Side chain changes in a minibinder against an insect fatty-acid binding domain

The starting design is a 74-residue minibinder with three helices, set against a lipocalin/cytosolic fatty-acid binding domain-containing protein from Neoptera. All structures and effects on binding described here come from a prediction model, not from laboratory measurement.

Target sequence: MASLVGNYQHERNENLDEYFKAVGVPYIPRKMMGMTSPRLEIQKNDEEDKWTIRTITMMRTSELVFKIGEEFEETMASGVVLKNVASLEEDGSLVIHSTAQDDTKVTRKYELKEDQIILTMTHEQSGQVAKRYFKKIP

Starting binder: GPPSPEARRALRMYLELAEEDGGDEINREFVDAVRERSRRFAREAGATTPEELRDAHAFAVAEVLAEFELQFPP

Backbone model:
């Protein structure tokens, strides 16, 4: 089974604008966020059983570090805290379930298809589903 | 150094969207942040020419956009 570990370059999106709208992003930043092409790095430290997911944009890098099954926090710049739990599916896909204090629920699924990662983002309350497509790079 | 090609494209897109918006309150926080950051960057760089001011504006747009991306779930 091929590994999610690697470096990937964003290529395209599906339904991202409607997803961001449902999440509450204002018009101008929402349109601009949809035009970005981040780089994605996924690493795993097998000795510590820790995963790292980095998203790299022109001005910043954001980083998630976690172990499967263990709750970890992700603090948004707004001060909103997401409580996250990651799991691995039988096909090797990585799923992060996130819950905010106001009970907002989002899911991120990283799925490897050949040399491409498909990130599926679901906003549970609205039912909006977006996808971001990343192609593997050296 | 000068802003990246990506930052210059972001500035162009921002200017088009801000003109289109017509002052909508829902975007005011974002637009105000960009304006303040641009003034700060211009001051810090000692910017005086139109090109230098545009560069400060491009850096401001890119930085404020990155901050806004962090306010919302991915």
């Amino acid at each position: 089974m091929a590994s999610l570990v690697g470096n990937y370059q964003h290529e395209r999106n599906e339904n991202l604008d409607e997803y961001f709208k449902a999440v509450g992003v204002p018009y101008i930043p929402r349109k601009m966020m949809g035009m970005t092409s981040p780089r994605l790095e996924i690493q795993k430290n097998d000795e510590e059983d820790k995963w790292t997911i980095r998203t790299i944009t022109m001005m910043r890098t954001s980083e998630l570090v976690f172990k499967i099954g263990e709750e970890f926090e992700e603090t948004m710049a707004s001060g909103v805290v997401l409580k996250n739990v990651a799991s691995l599916e039988e096909d090797g896909s990585l799923v992060i379930h996130s819950t905010a204090q106001d009970d907002t629920k989002v899911t991120r699924k990283y799925e490897l298809k050949e040399d491409q990662i498909i990130l599926t983002m679901t906003h549970e309350q609205s039912g909006q589903v977006a996808k971001r497509y990343f192609k593997k790079i050296p | 150094g000068p802003p990246s090609p990506e930052a210059r494209r972001a500035l162009r897109m921002y200017l088009e969207l801000a003109e289109e918006d017509g002052g909508d309150e829902i975007n005011r926080e974002f637009v105000d942040a960009v304006r303040e950051r641009s003034r700060r960057f211009a001051r810090e760089a000692g910017a005086t020419t139109p090109e230098e001011l545009r560069d400060a504006h491009a850096f401001a747009v890119a930085e404020v956009l990155a901050e806004f991306e962090l306010q919302f779930p991915p």

Binder residues M13, Y14, L17 and F30 cover a largely hydrophobic helical patch around target I28 and M32, while binder N27 hydrogen bonds to the backbone of target Y27 and I28. The third helix runs past the target's T57 to R60 loop, and the binder's tail reaches target Y19 and V106.

Step one is E to V at position 69, in the third helix, where the glutamate rests against target M33. The variant is inferior by the score. Valine keeps that contact, so its poor helix propensity or the missing charge may be responsible.

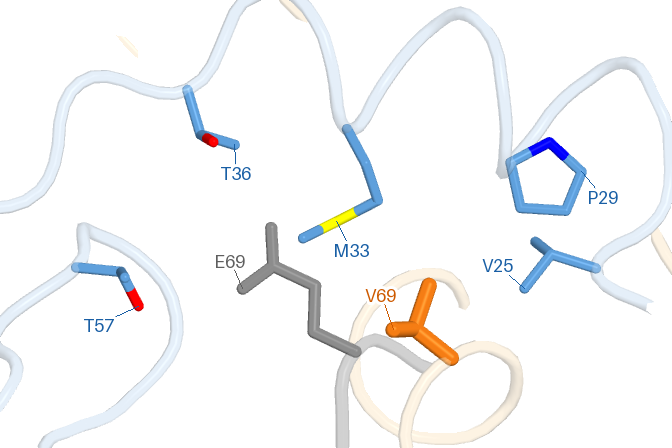
E to V at position 69 near target M33 and T36, with the old side chain gray, the new one orange and target residues blue. Only one of the repeated predictions is pictured each time, with dashes for its possible hydrogen bonds; the discussion ignores those that don't recur across predictions.

Next comes A to D at position 66, a third-helix alanine touching target R60. This is far superior by the score and becomes the current lead. Aspartate hydrogen bonds to target T57 and to the backbone of M58, M59 and R60. A loop's backbone amides can cradle a short carboxylate, which probably explains the gain.

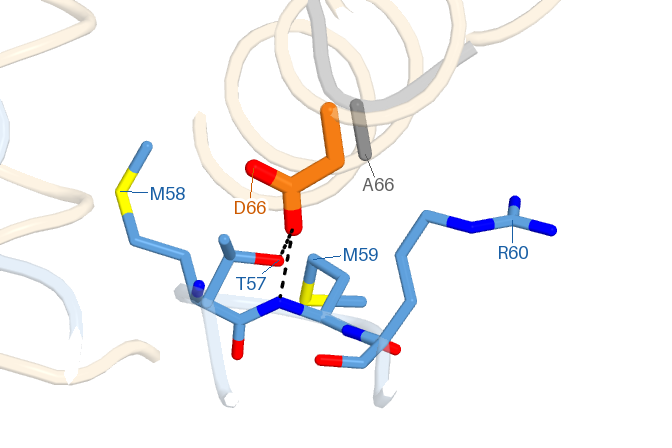
A to D at position 66 beside target T57, M58, M59 and R60.

Step three tries E to W at position 69, again replacing the glutamate against target M33. By the score, it is inferior to the current lead. Tryptophan reaches target T57 and R132 as well, but binder Q71 loses a hydrogen bond to target S78 and binder F72 leaves target P26. The bulky ring may displace its neighbors.

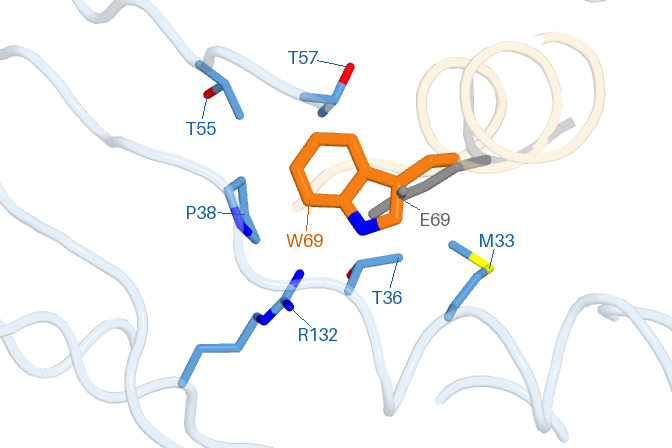
E to W at position 69 among target M33, T57 and R132.

Step four pairs L to S at position 17 with F to S at position 30. The first-helix leucine touches target Y27, I28 and K31, and the second-helix phenylalanine covers I28, P29 and M32. The pair is far inferior by the score, and the model cannot place the binder reliably. Small polar serines probably strip away needed hydrophobic surface, though neither mutation is tested alone.

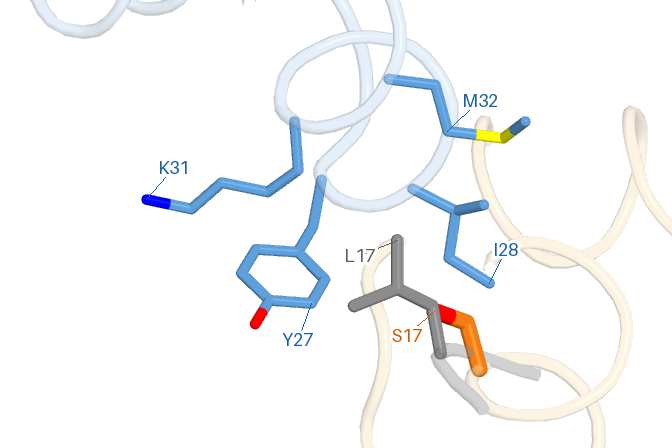
L to S at position 17, with the variant laid onto the earlier pose beside target Y27, I28 and K31.

In step five, E to D at position 63 shortens a third-helix side chain lying against target M59. The result is superior by the score and is carried forward. Aspartate keeps M59 and adds a salt bridge with target R60, suggesting that the shorter acid places its charge better.

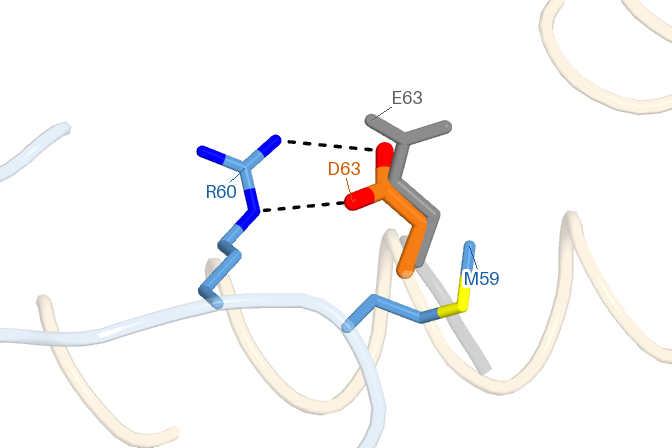
E to D at position 63 next to target M59 and R60.

Step six combines F to R at position 30, over target I28, P29 and M32, with P to N at position 73, a tail residue now touching target M76, L82 and R108. It proves far inferior by the score, with no dependable binding arrangement. Putting a charge in the hydrophobic patch is a plausible cause, but the tail mutation could contribute.

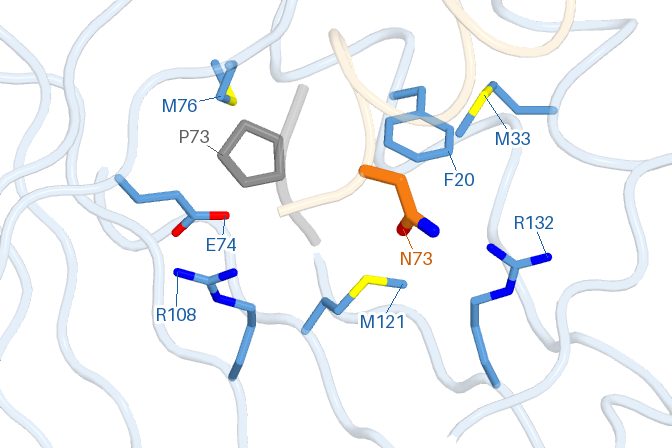
P to N at position 73 with target M76, R108 and M121.

Step seven makes E to D at position 6 and D to H at position 66. The first-helix glutamate hydrogen bonds to the target S37 backbone and touches M58, while the aspartate bonds to the T57 to R60 loop. The score rates this far inferior. Binder D6 retains only M58 and H66 only R60. Losing the loop hydrogen bonds is the likelier cause, although the two mutations are not separated.

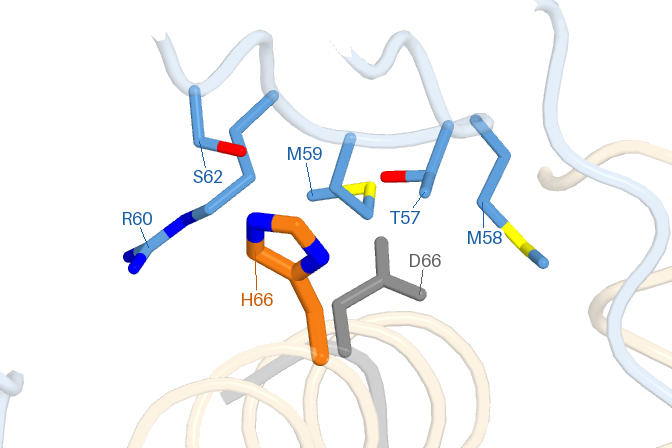
D to H at position 66 beside the target loop from T57 to R60.

Step eight is F to Y at position 72, where the end of the third helix meets target V23 and V25. Superior by the score, this becomes the current lead. Tyrosine keeps both contacts and adds target G24, while backbone hydrogen bonds return from binder L70 to target A77 and from binder P74 to target Y19. The hydroxyl has no evident partner, so the benefit may be a better seating of this end.

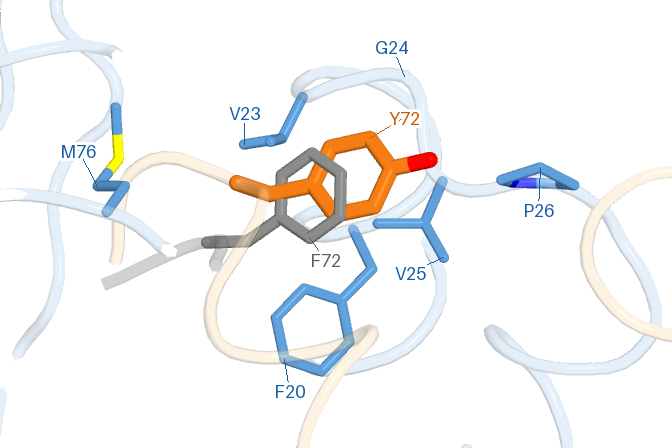
F to Y at position 72 near target V23, G24 and V25.

With E to L at position 6, step nine replaces the glutamate that bonds to the target S37 backbone and touches M58. The score is essentially level, and the current lead stays. Leucine lies against target M35 and M58, perhaps trading a hydrogen bond for packing of similar worth.

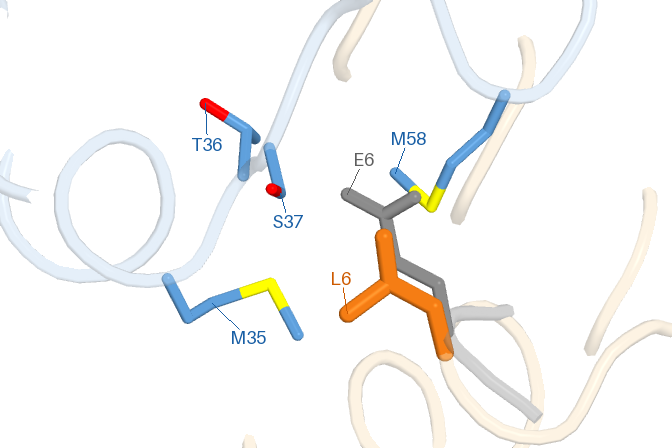
E to L at position 6 near target M35, S37 and M58.

Step ten tries E to Q at position 67, a third-helix residue leaning on target R60. It is comparable by the score and is not kept. Glutamine makes the same contact, so the charge here seems to matter little.

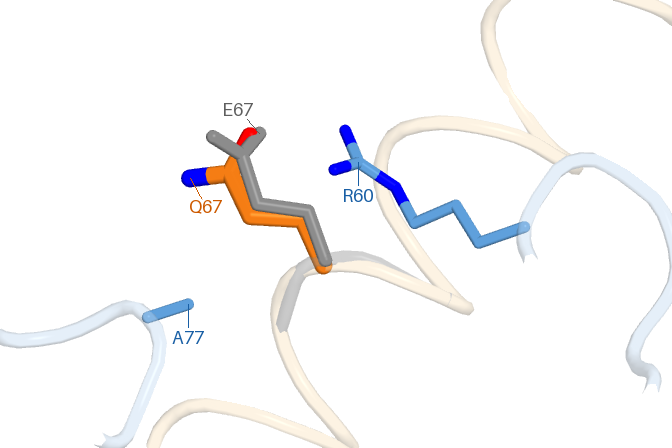
E to Q at position 67 with target R60 and A77.

Step eleven joins Y to F at position 14, on target M32, with D to A at position 66, the aspartate bonded to the target loop. The variant is far inferior by the score. Phenylalanine still touches M32, whereas alanine keeps only a contact with R60. Given step two, the lost hydrogen bonds probably account for most of the drop.

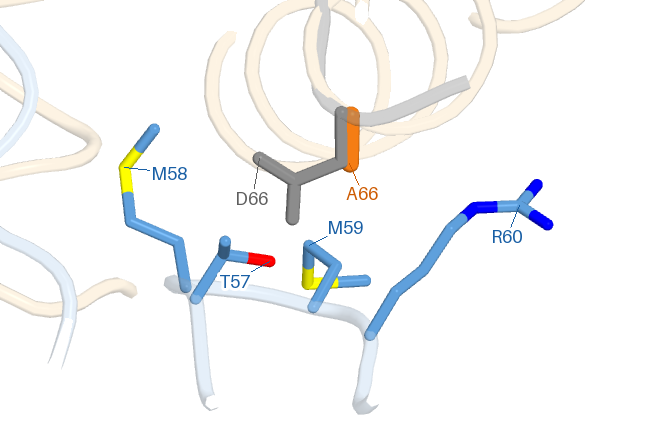
D to A at position 66 facing target T57, M58, M59 and R60.

Step twelve returns to the glutamate against target R60, with E to Y at position 67. This comes out inferior by the score. Tyrosine touches target R60 and A77, and binder L65 loses target M33, but the contacts offer no clear explanation.

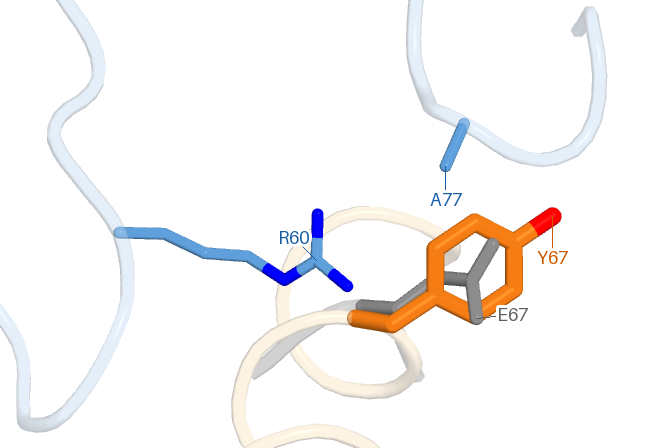
E to Y at position 67 with target R60 and A77.

In step thirteen, E to K at position 69 reverses the charge of a residue that touches target M33 and now forms a salt bridge with R132. The score is about the same, and glutamate stays. Lysine keeps M33 without the bridge. Together with the valine and tryptophan results, this suggests that a flexible, unbranched chain matters more here than charge.

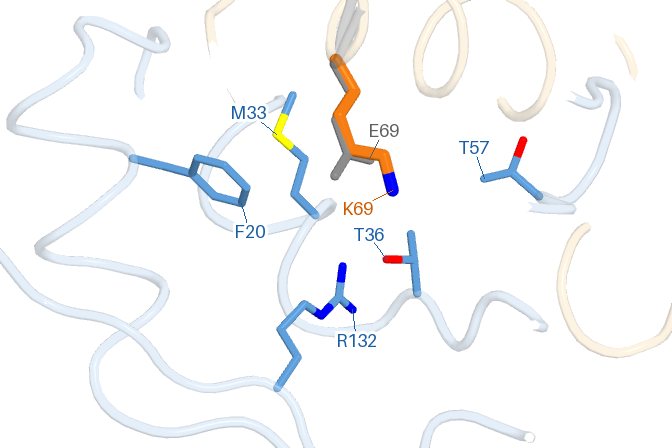
E to K at position 69 near target M33, T36 and R132.

Step fourteen is D to P at position 21, a first-helix residue touching target I28. By the score, the variant is inferior. Proline makes no lasting target contact and, lacking a backbone amide hydrogen, may also disturb the helix.

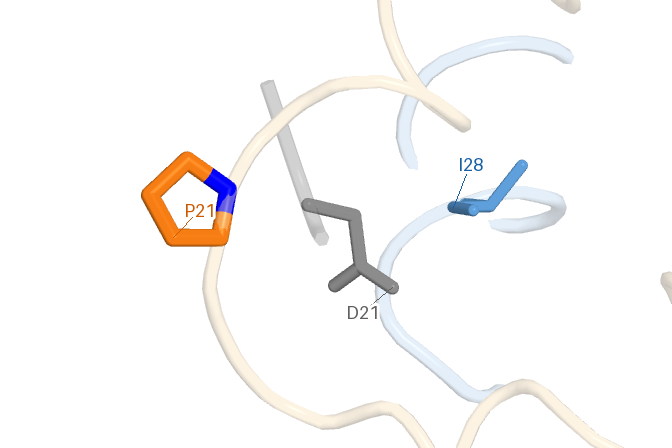
D to P at position 21 near target I28.

Step fifteen makes D to H at position 21, again on target I28, and P to G at position 73, which now only grazes target V23, M76, T104 and V106. The pair is superior by the score, and both are carried forward. Histidine contacts target Y27 as well as I28, glycine brushes F20 and M121, and binder E67 gains a salt bridge with target R60. Ring packing, a more flexible tail or both could be responsible.

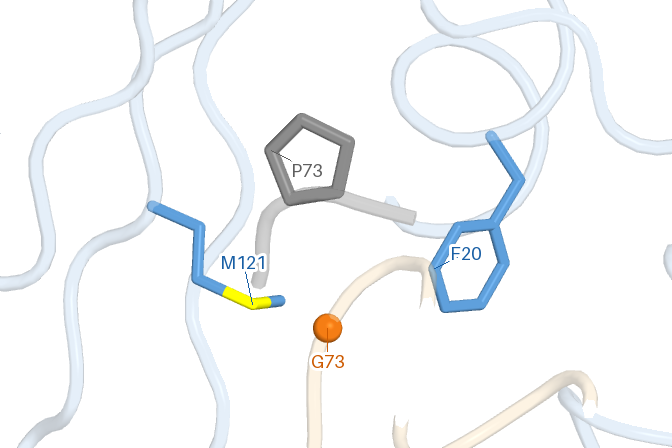
P to G at position 73, with the old binder laid onto the new pose near target F20 and M121.

Step sixteen is F to W at position 68, a third-helix ring resting on target P26 and P29. The two are about equal by the score, so phenylalanine stays. Tryptophan touches the same prolines, and its extra area apparently adds little.

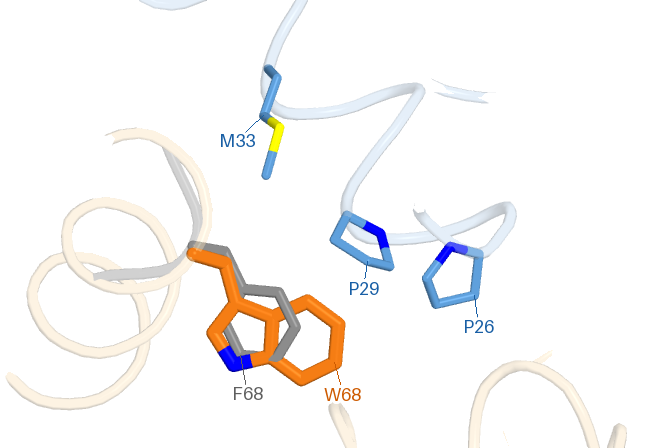
F to W at position 68 beside target P26 and P29.

The best design overall comes from step fifteen and carries H21, D63, D66, Y72 and G73. It is far superior to the start by the score, and its interface is predicted with confidence.

Final binder: GPPSPEARRALRMYLELAEEHGGDEINREFVDAVRERSRRFAREAGATTPEELRDAHAFAVADVLDEFELQYGP

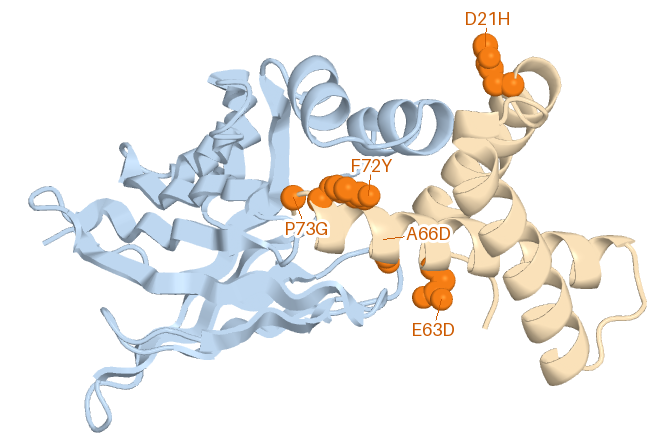
The final complex, with the target pale blue, the binder pale orange and side chains that differ from the start as orange spheres.

Above all, the predictions favor aspartate at binder position 66 to hydrogen bond with the target's T57 to R60 loop, supported by aspartate at 63 to pair with R60. They also favor keeping hydrophobic binder L17 and F30 over the target helix around I28, tyrosine at 72 beside target V23 and V25, and histidine at 21 together with glycine at 73. Binder position 68 accepts either F or W, and 69 suits a long, flexible chain of either charge. The predictions disfavor losing the aspartate at 66, valine or tryptophan at 69, tyrosine at 67 and proline at 21, and, judging only from paired mutations, polar replacements at 17 and 30.